Single swaps in a nanobody against an Arachis Bet v I/Major latex protein domain

The starting design was a nanobody (VHH) modelled against a Bet v I/Major latex protein domain-containing protein from Arachis, where it lay across strands and their neighboring loops and helices. All structures and binding effects described here were computed, and none was measured.

Target sequence: MVLSGKLSVEVTVQTPAAKYFNIFITQFHKLQNICERILEGNMHEGDNWHVPHSVKNWTLIVDGKPIKLKEKIEAIDKENKSITYNLFDGDISKNYKVFKFFFQVFEKSDGGATAKFTIEYEKINENVEAPYGFMEFFDKGAKEVDSYLLKA

Starting design: DVQLVESGGGLVQAGGSLRLSCAASGFTLSDYSMYWGRQAPGKGREWVSGIFYKRGTKAYASSVKGRFTISRDNAKNTLYLQMNNLKPEDTALYYCAREDPSRIYATDFDYWGQGTQVTVSS

Modelled complex:
Amino acid sequence: MVLSGKLSVEVTVQTPAAKYFNIFITQFHKLQNICERILEGNMHEGDNWHVPHSVKNWTLIVDGKPIKLKEKIEAIDKENKSITYNLFDGDISKNYKVFKFFFQVFEKSDGGATAKFTIEYEKINENVEAPYGFMEFFDKGAKEVDSYLLKA
Amino acid sequence: DVQLVESGGGLVQAGGSLRLSCAASGFTLSDYSMYWGRQAPGKGREWVSGIFYKRGTKAYASSVKGRFTISRDNAKNTLYLQMNNLKPEDTALYYCAREDPSRIYATDFDYWGQGTQVTVSS
């Protein structure tokens, strides 16, 4: 029975790794103003977007349609420029028992960076497709963030 | 007595335009995320467009983006869908719907109208 899986996408960006990573740990709330496919974001519980255990509500466009989910930060590793998120409830729970989102930024020798987005998931049953729509979501979103940071 | 009443449908030739209206009563339209959906014969319901209450953000299905525009008139408590450059595949029963704020799914509606038919001839 193959219900668990892992998907990754890597996006080359021109913004330096430290600057790229920093928007996710200090200005995550701004992504709804930057990314076309992030429609709304708000705090579900807590008052700080950037700490473990704070819970956010998000409305996203994935596979050309709206979905709702909750997101919680599990860990932040500033030295390795990585963040682990747990995505749960809402439309996520219709299809997945487990949905973890790993984000990491790597420096490139040309002064830019590679942003890597990984989903580890467990389907509720074998009729559920792997979350391929999120790969496009991250690819498009990562490029929008890069464009925003290059103009700022 | 929440009611949603759609109007403005009809028969139109490909490339034409229609403007759909959704008159809301029994609630303040701007307090809710509001959606347009459609259902073609023999197919399931398809989300078309939405306007989200917190920021008024508008979103569109990829099949209609650039051709359709959602809007609302809060004074008239009415939601609109401007449909331009219509194609035969846009033929469907169009309905407006109110998001159920107590539900955790994007497509859970607590109220929707009976719909208005749009038929696009080639």

Residues are numbered sequentially along each chain, not by an antibody scheme. The binder's CDR2 met the target around Q32, L39 and E40, while CDR3 covered target P66 to K68, G90, D91 and K94. In the framework, binder W47 rested on target I61 and P66, and binder K65 formed a salt bridge with target E36. Each trial made one swap in the template, meaning the best binder design up to that point.

Trial 1 made R55E in CDR2, where the arginine hydrogen-bonded to target Q32, N33 and the backbone of L39. Predicted affinity fell. The variant could not be placed with confidence, probably because a shorter, acidic side chain cannot replace arginine's hydrogen-bond donors.

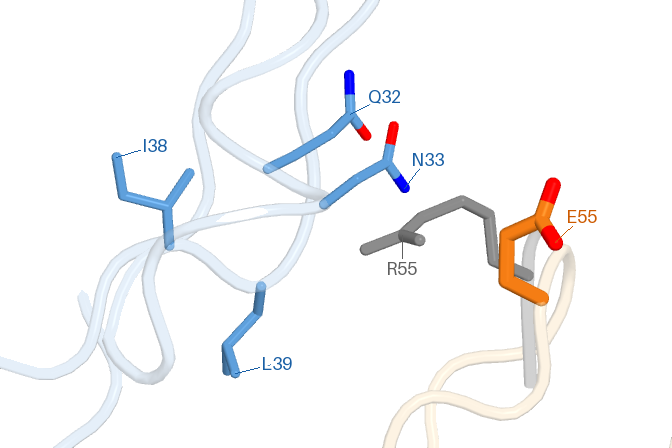
R55E with target Q32, N33, I38 and L39, showing the old side chain in gray, the new one in orange and target residues in blue. Dashes in these pictures mark polar contacts in a single prediction; some don't hold up in repeat predictions, and the text doesn't count them.

Trial 2, F52K, replaced a CDR2 ring that lay against target L39, E40 and T59. The variant was a poorer predicted binder. No reliable pose emerged, suggesting that this strand surface suits a flat, nonpolar group more than a flexible, charged one.

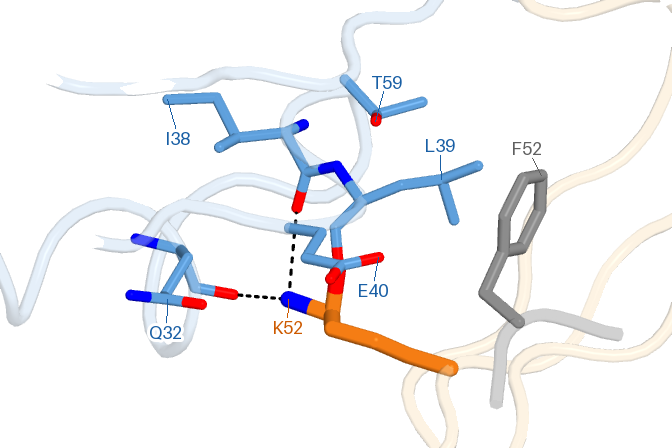
F52K with target L39, E40 and T59 among its neighbors.

In trial 3, R103S changed a CDR3 arginine that had no consistent target contact. Predicted binding was greatly improved, and the variant became the template. S103 made a backbone hydrogen bond to target K68, while binder K54 stopped resting on target E40. Removing a bulky, positive side chain may have let the loop settle beside the target lysine.

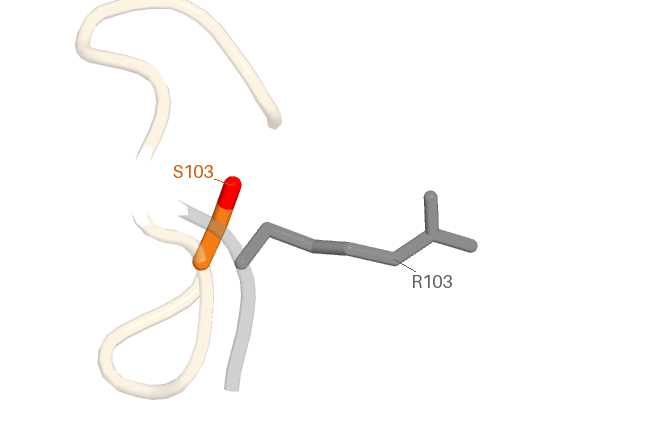
R103S, with no target residue close enough to be drawn.

Trial 4 tested I104Q, at a CDR3 position touching target G90. Predicted binding was essentially unchanged, and the swap was not kept. Glutamine held that contact and hydrogen-bonded to the same glycine's backbone, and binder K54 gained a salt bridge with target E40. These polar bonds may only have repaid the cost of displacing water.

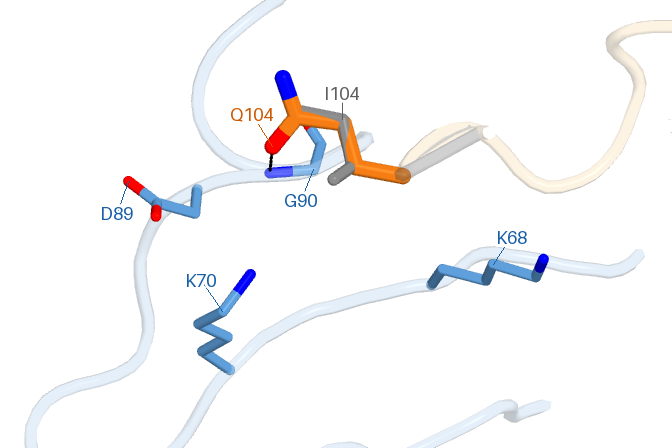
I104Q with target K68, K70, D89 and G90.

Trial 5 made A106N in CDR3, where alanine sat against target P66 and I67 and formed a backbone hydrogen bond to target D91. The predicted effect was strongly negative. The binding pose became uncertain, perhaps because a larger, polar group did not fit the alanine's space.

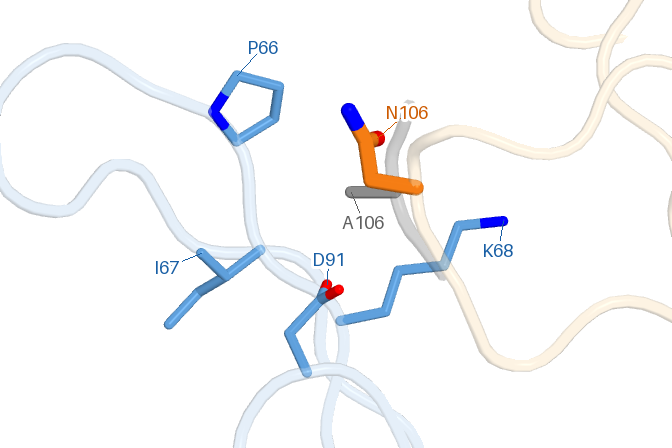
A106N with target P66, I67, K68 and D91.

Trial 6, A106V, replaced the same alanine beside target P66 and I67. It came out behind in the prediction. Valine preserved the alanine's contacts and also reached target K68, while binder I104 picked up target D89. Despite the added contacts, the branched side chain may have crowded a tight site.

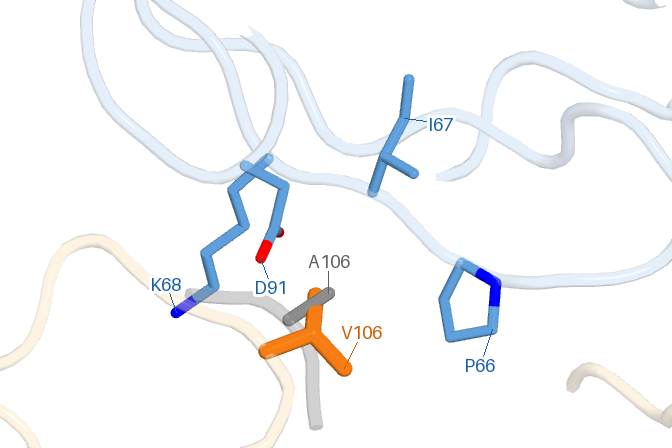
A106V with target P66, I67, K68 and D91.

In trial 7, Y105Q exchanged a CDR3 tyrosine that lay over target G90, D91 and K94. Predicted binding was reduced. Glutamine touched the same residues, but the backbone bond from binder S103 to target K68 disappeared. An amide probably covered this patch less well than a broad ring.

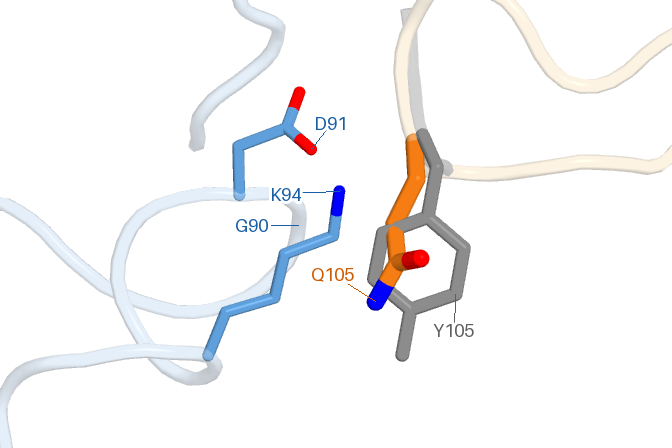
Y105Q with target G90, D91 and K94.

Trial 8 introduced D100W in CDR3, where the aspartate only grazed target K68. The predicted effect was roughly neutral, and the template stayed. Tryptophan found no lasting contact, so its large surface apparently went unused.

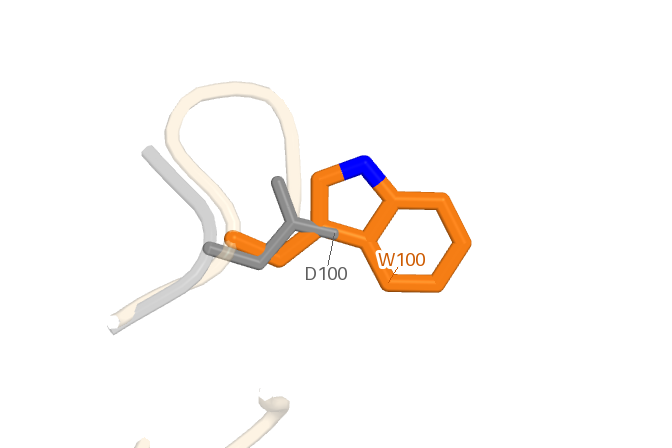
D100W, with no target residue near enough to show.

Trial 9, Y105K, returned to the tyrosine on target G90, D91 and K94. Predicted affinity fell sharply. Lysine kept these neighbors and binder K54 gained contacts with target E40, but binder S103 lost its bond to target K68. Beyond the loss of the ring, a positive charge near target K68 and K94 was probably unfavorable.

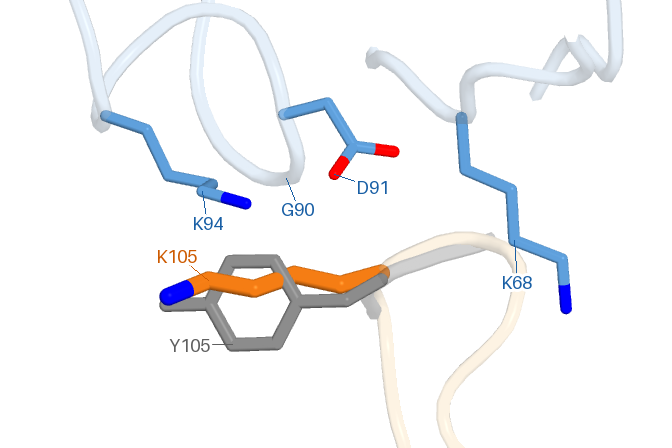
Y105K with target K68, G90, D91 and K94.

Trial 10 made T107L, at a CDR3 threonine resting on target P66. The variant was a far better predicted binder and became the template. Leucine touched the same proline, and likely gave its nonpolar ring a fuller hydrophobic partner. The gain came even though binder A59 lost contact with target I61 and binder S103 lost its bond to target K68, which suggested that this bond was dispensable.

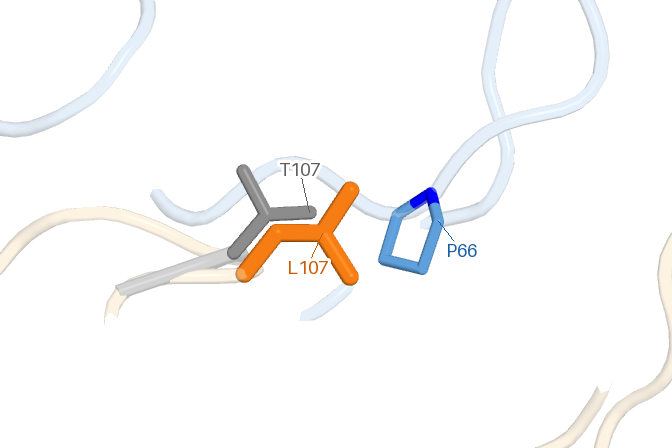
T107L with target P66.

In trial 11, T57R replaced a CDR2 threonine that touched target L39 and hydrogen-bonded to its backbone. It came out about level in the prediction and was not carried forward. Arginine bonded instead to the backbone of target Q32, E36 and I38, while binder R55 lost its bond to target L39. The gains and losses appeared to cancel.

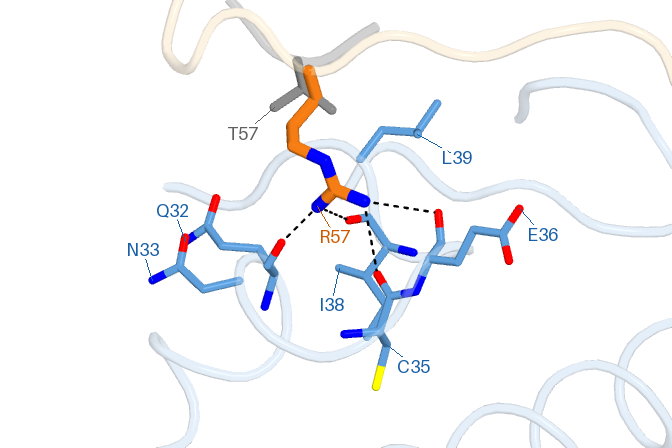
T57R with target Q32, N33, C35, E36, I38 and L39.

Trial 12 tested D100N, whose aspartate by then had no stable contact with the target. Predicted binding was about the same, so the template was retained. Asparagine also stayed clear of the target. Together with the tryptophan variant, this implied that neither charge nor size mattered much here.

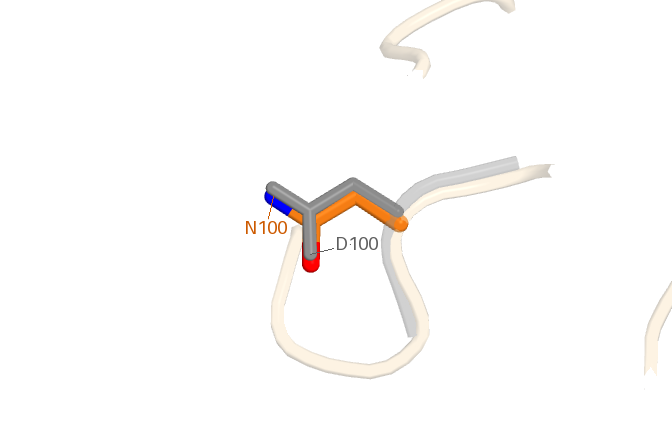
D100N, with no target residue within drawing range.

Trial 13 made S33N in CDR1, where the serine had no regular partner on the target. Predicted affinity rose, and the swap joined the template. The asparagine hydrogen-bonded to target E40, presumably thanks to its longer reach. That bond seemed to outweigh a new close approach between binder E99 and target E40, both negatively charged.

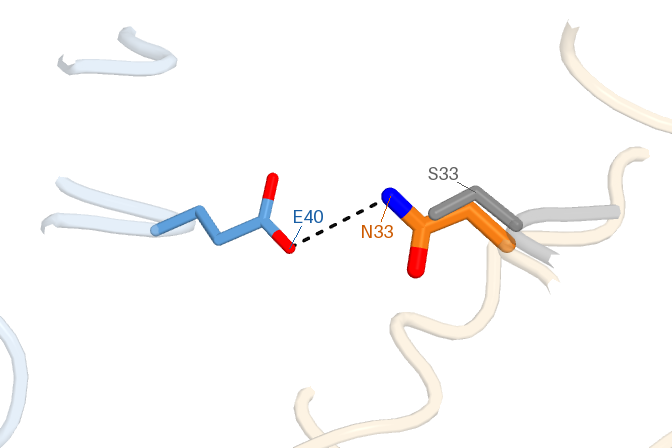
Binder S33N with target E40.

Trial 14, L107D, changed the leucine lying against target P66. Predicted binding was greatly reduced. Aspartate formed a salt bridge with target K94, but it gave up the proline contact and sat near the like charge of target D91. Binder W47 also lost a hydrogen bond to the backbone of target G64. The salt bridge apparently could not offset the repulsion and lost packing.

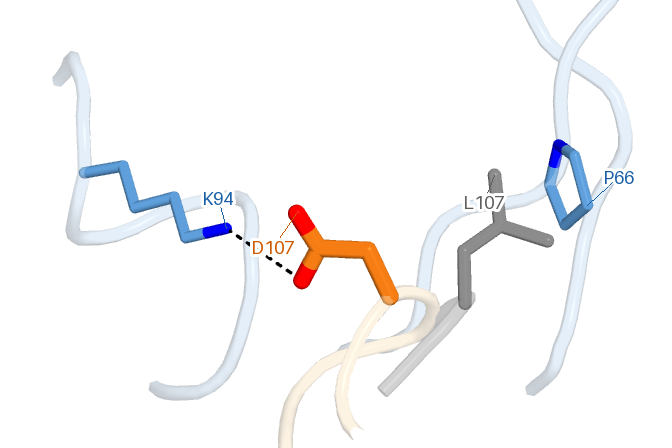
L107D with target P66 and K94.

In trial 15, A106Y replaced the alanine next to target P66 and I67. The variant came out far behind in the prediction. Tyrosine kept the backbone bond to target D91 but lay on target K65 and P66, and binder L107 lost its hold on that proline. As with asparagine and valine, the likely problem was too much bulk.

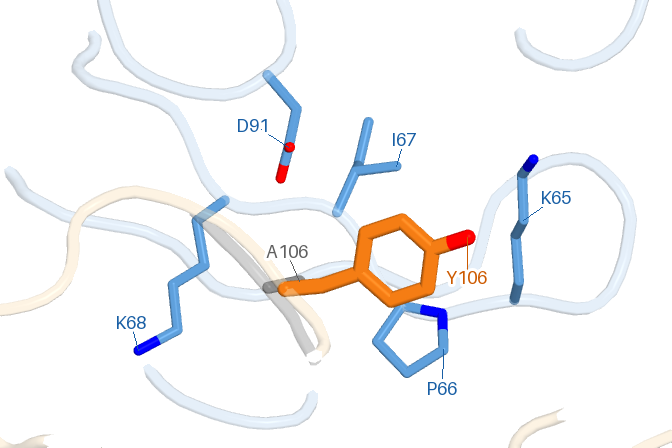
A106Y with target K65, P66, I67, K68 and D91.

Trial 16, Y105F, removed the hydroxyl from the tyrosine covering target G90, D91 and K94. Predicted affinity held about steady, and the template kept tyrosine. Phenylalanine made the same contacts, pointing to the ring as the useful part of the side chain.

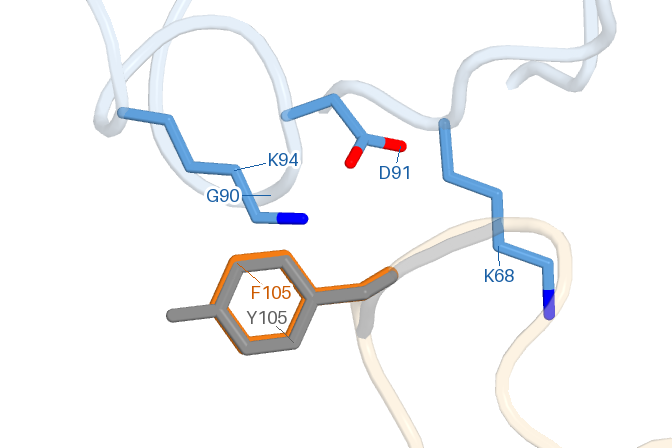
Y105F with target K68, G90, D91 and K94.

Trial 17 made Y105N, again at the ring over target G90, D91 and K94. The predicted effect was negative. Asparagine touched target G90 and K94 and hydrogen-bonded to the backbone of target D91, but that bond seemingly did not replace aromatic packing.

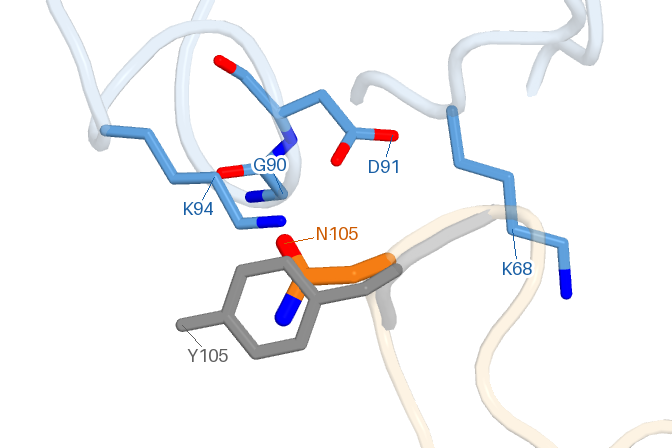
Y105N with target K68, G90, D91 and K94.

The best design in the series carried S33N, R103S and T107L. It was a far better predicted binder than the starting design, and its interface was modelled with confidence.

Final design: DVQLVESGGGLVQAGGSLRLSCAASGFTLSDYNMYWGRQAPGKGREWVSGIFYKRGTKAYASSVKGRFTISRDNAKNTLYLQMNNLKPEDTALYYCAREDPSSIYALDFDYWGQGTQVTVSS

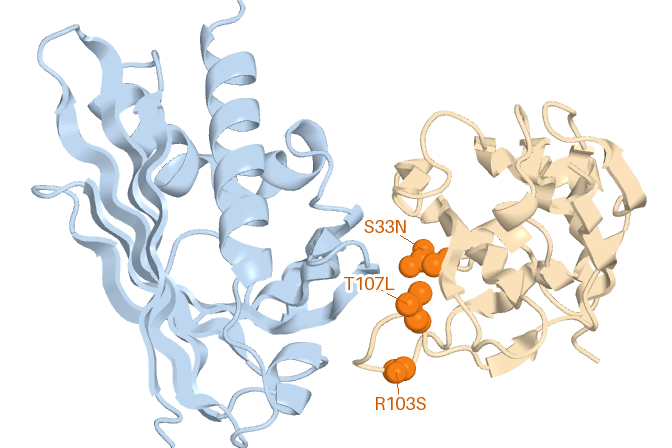
The whole final complex, with the target in pale blue, the binder in pale orange and the side chains that differ from the start as orange spheres.

Against this target, the predictions favored a closely fitting, largely nonpolar CDR3 surface: an aromatic ring at binder position 105 over target G90, D91 and K94, a small alanine at 106 against target P66 and I67, and a hydrophobic leucine at 107 on the same proline. Serine was preferred to arginine at binder position 103. Outside CDR3, they favored phenylalanine at 52 on the target's strands, arginine at 55 beside target Q32 and N33, and asparagine at 33 to reach target E40. Binder positions 57, 100 and 104 tolerated the swaps tried but gained nothing clear from them. The predictions argued against enlarging 106, losing the ring at 105 (especially to lysine), placing lysine at 52, and putting an acid at 55 or 107. An added hydrogen bond or salt bridge did not by itself ensure better predicted binding.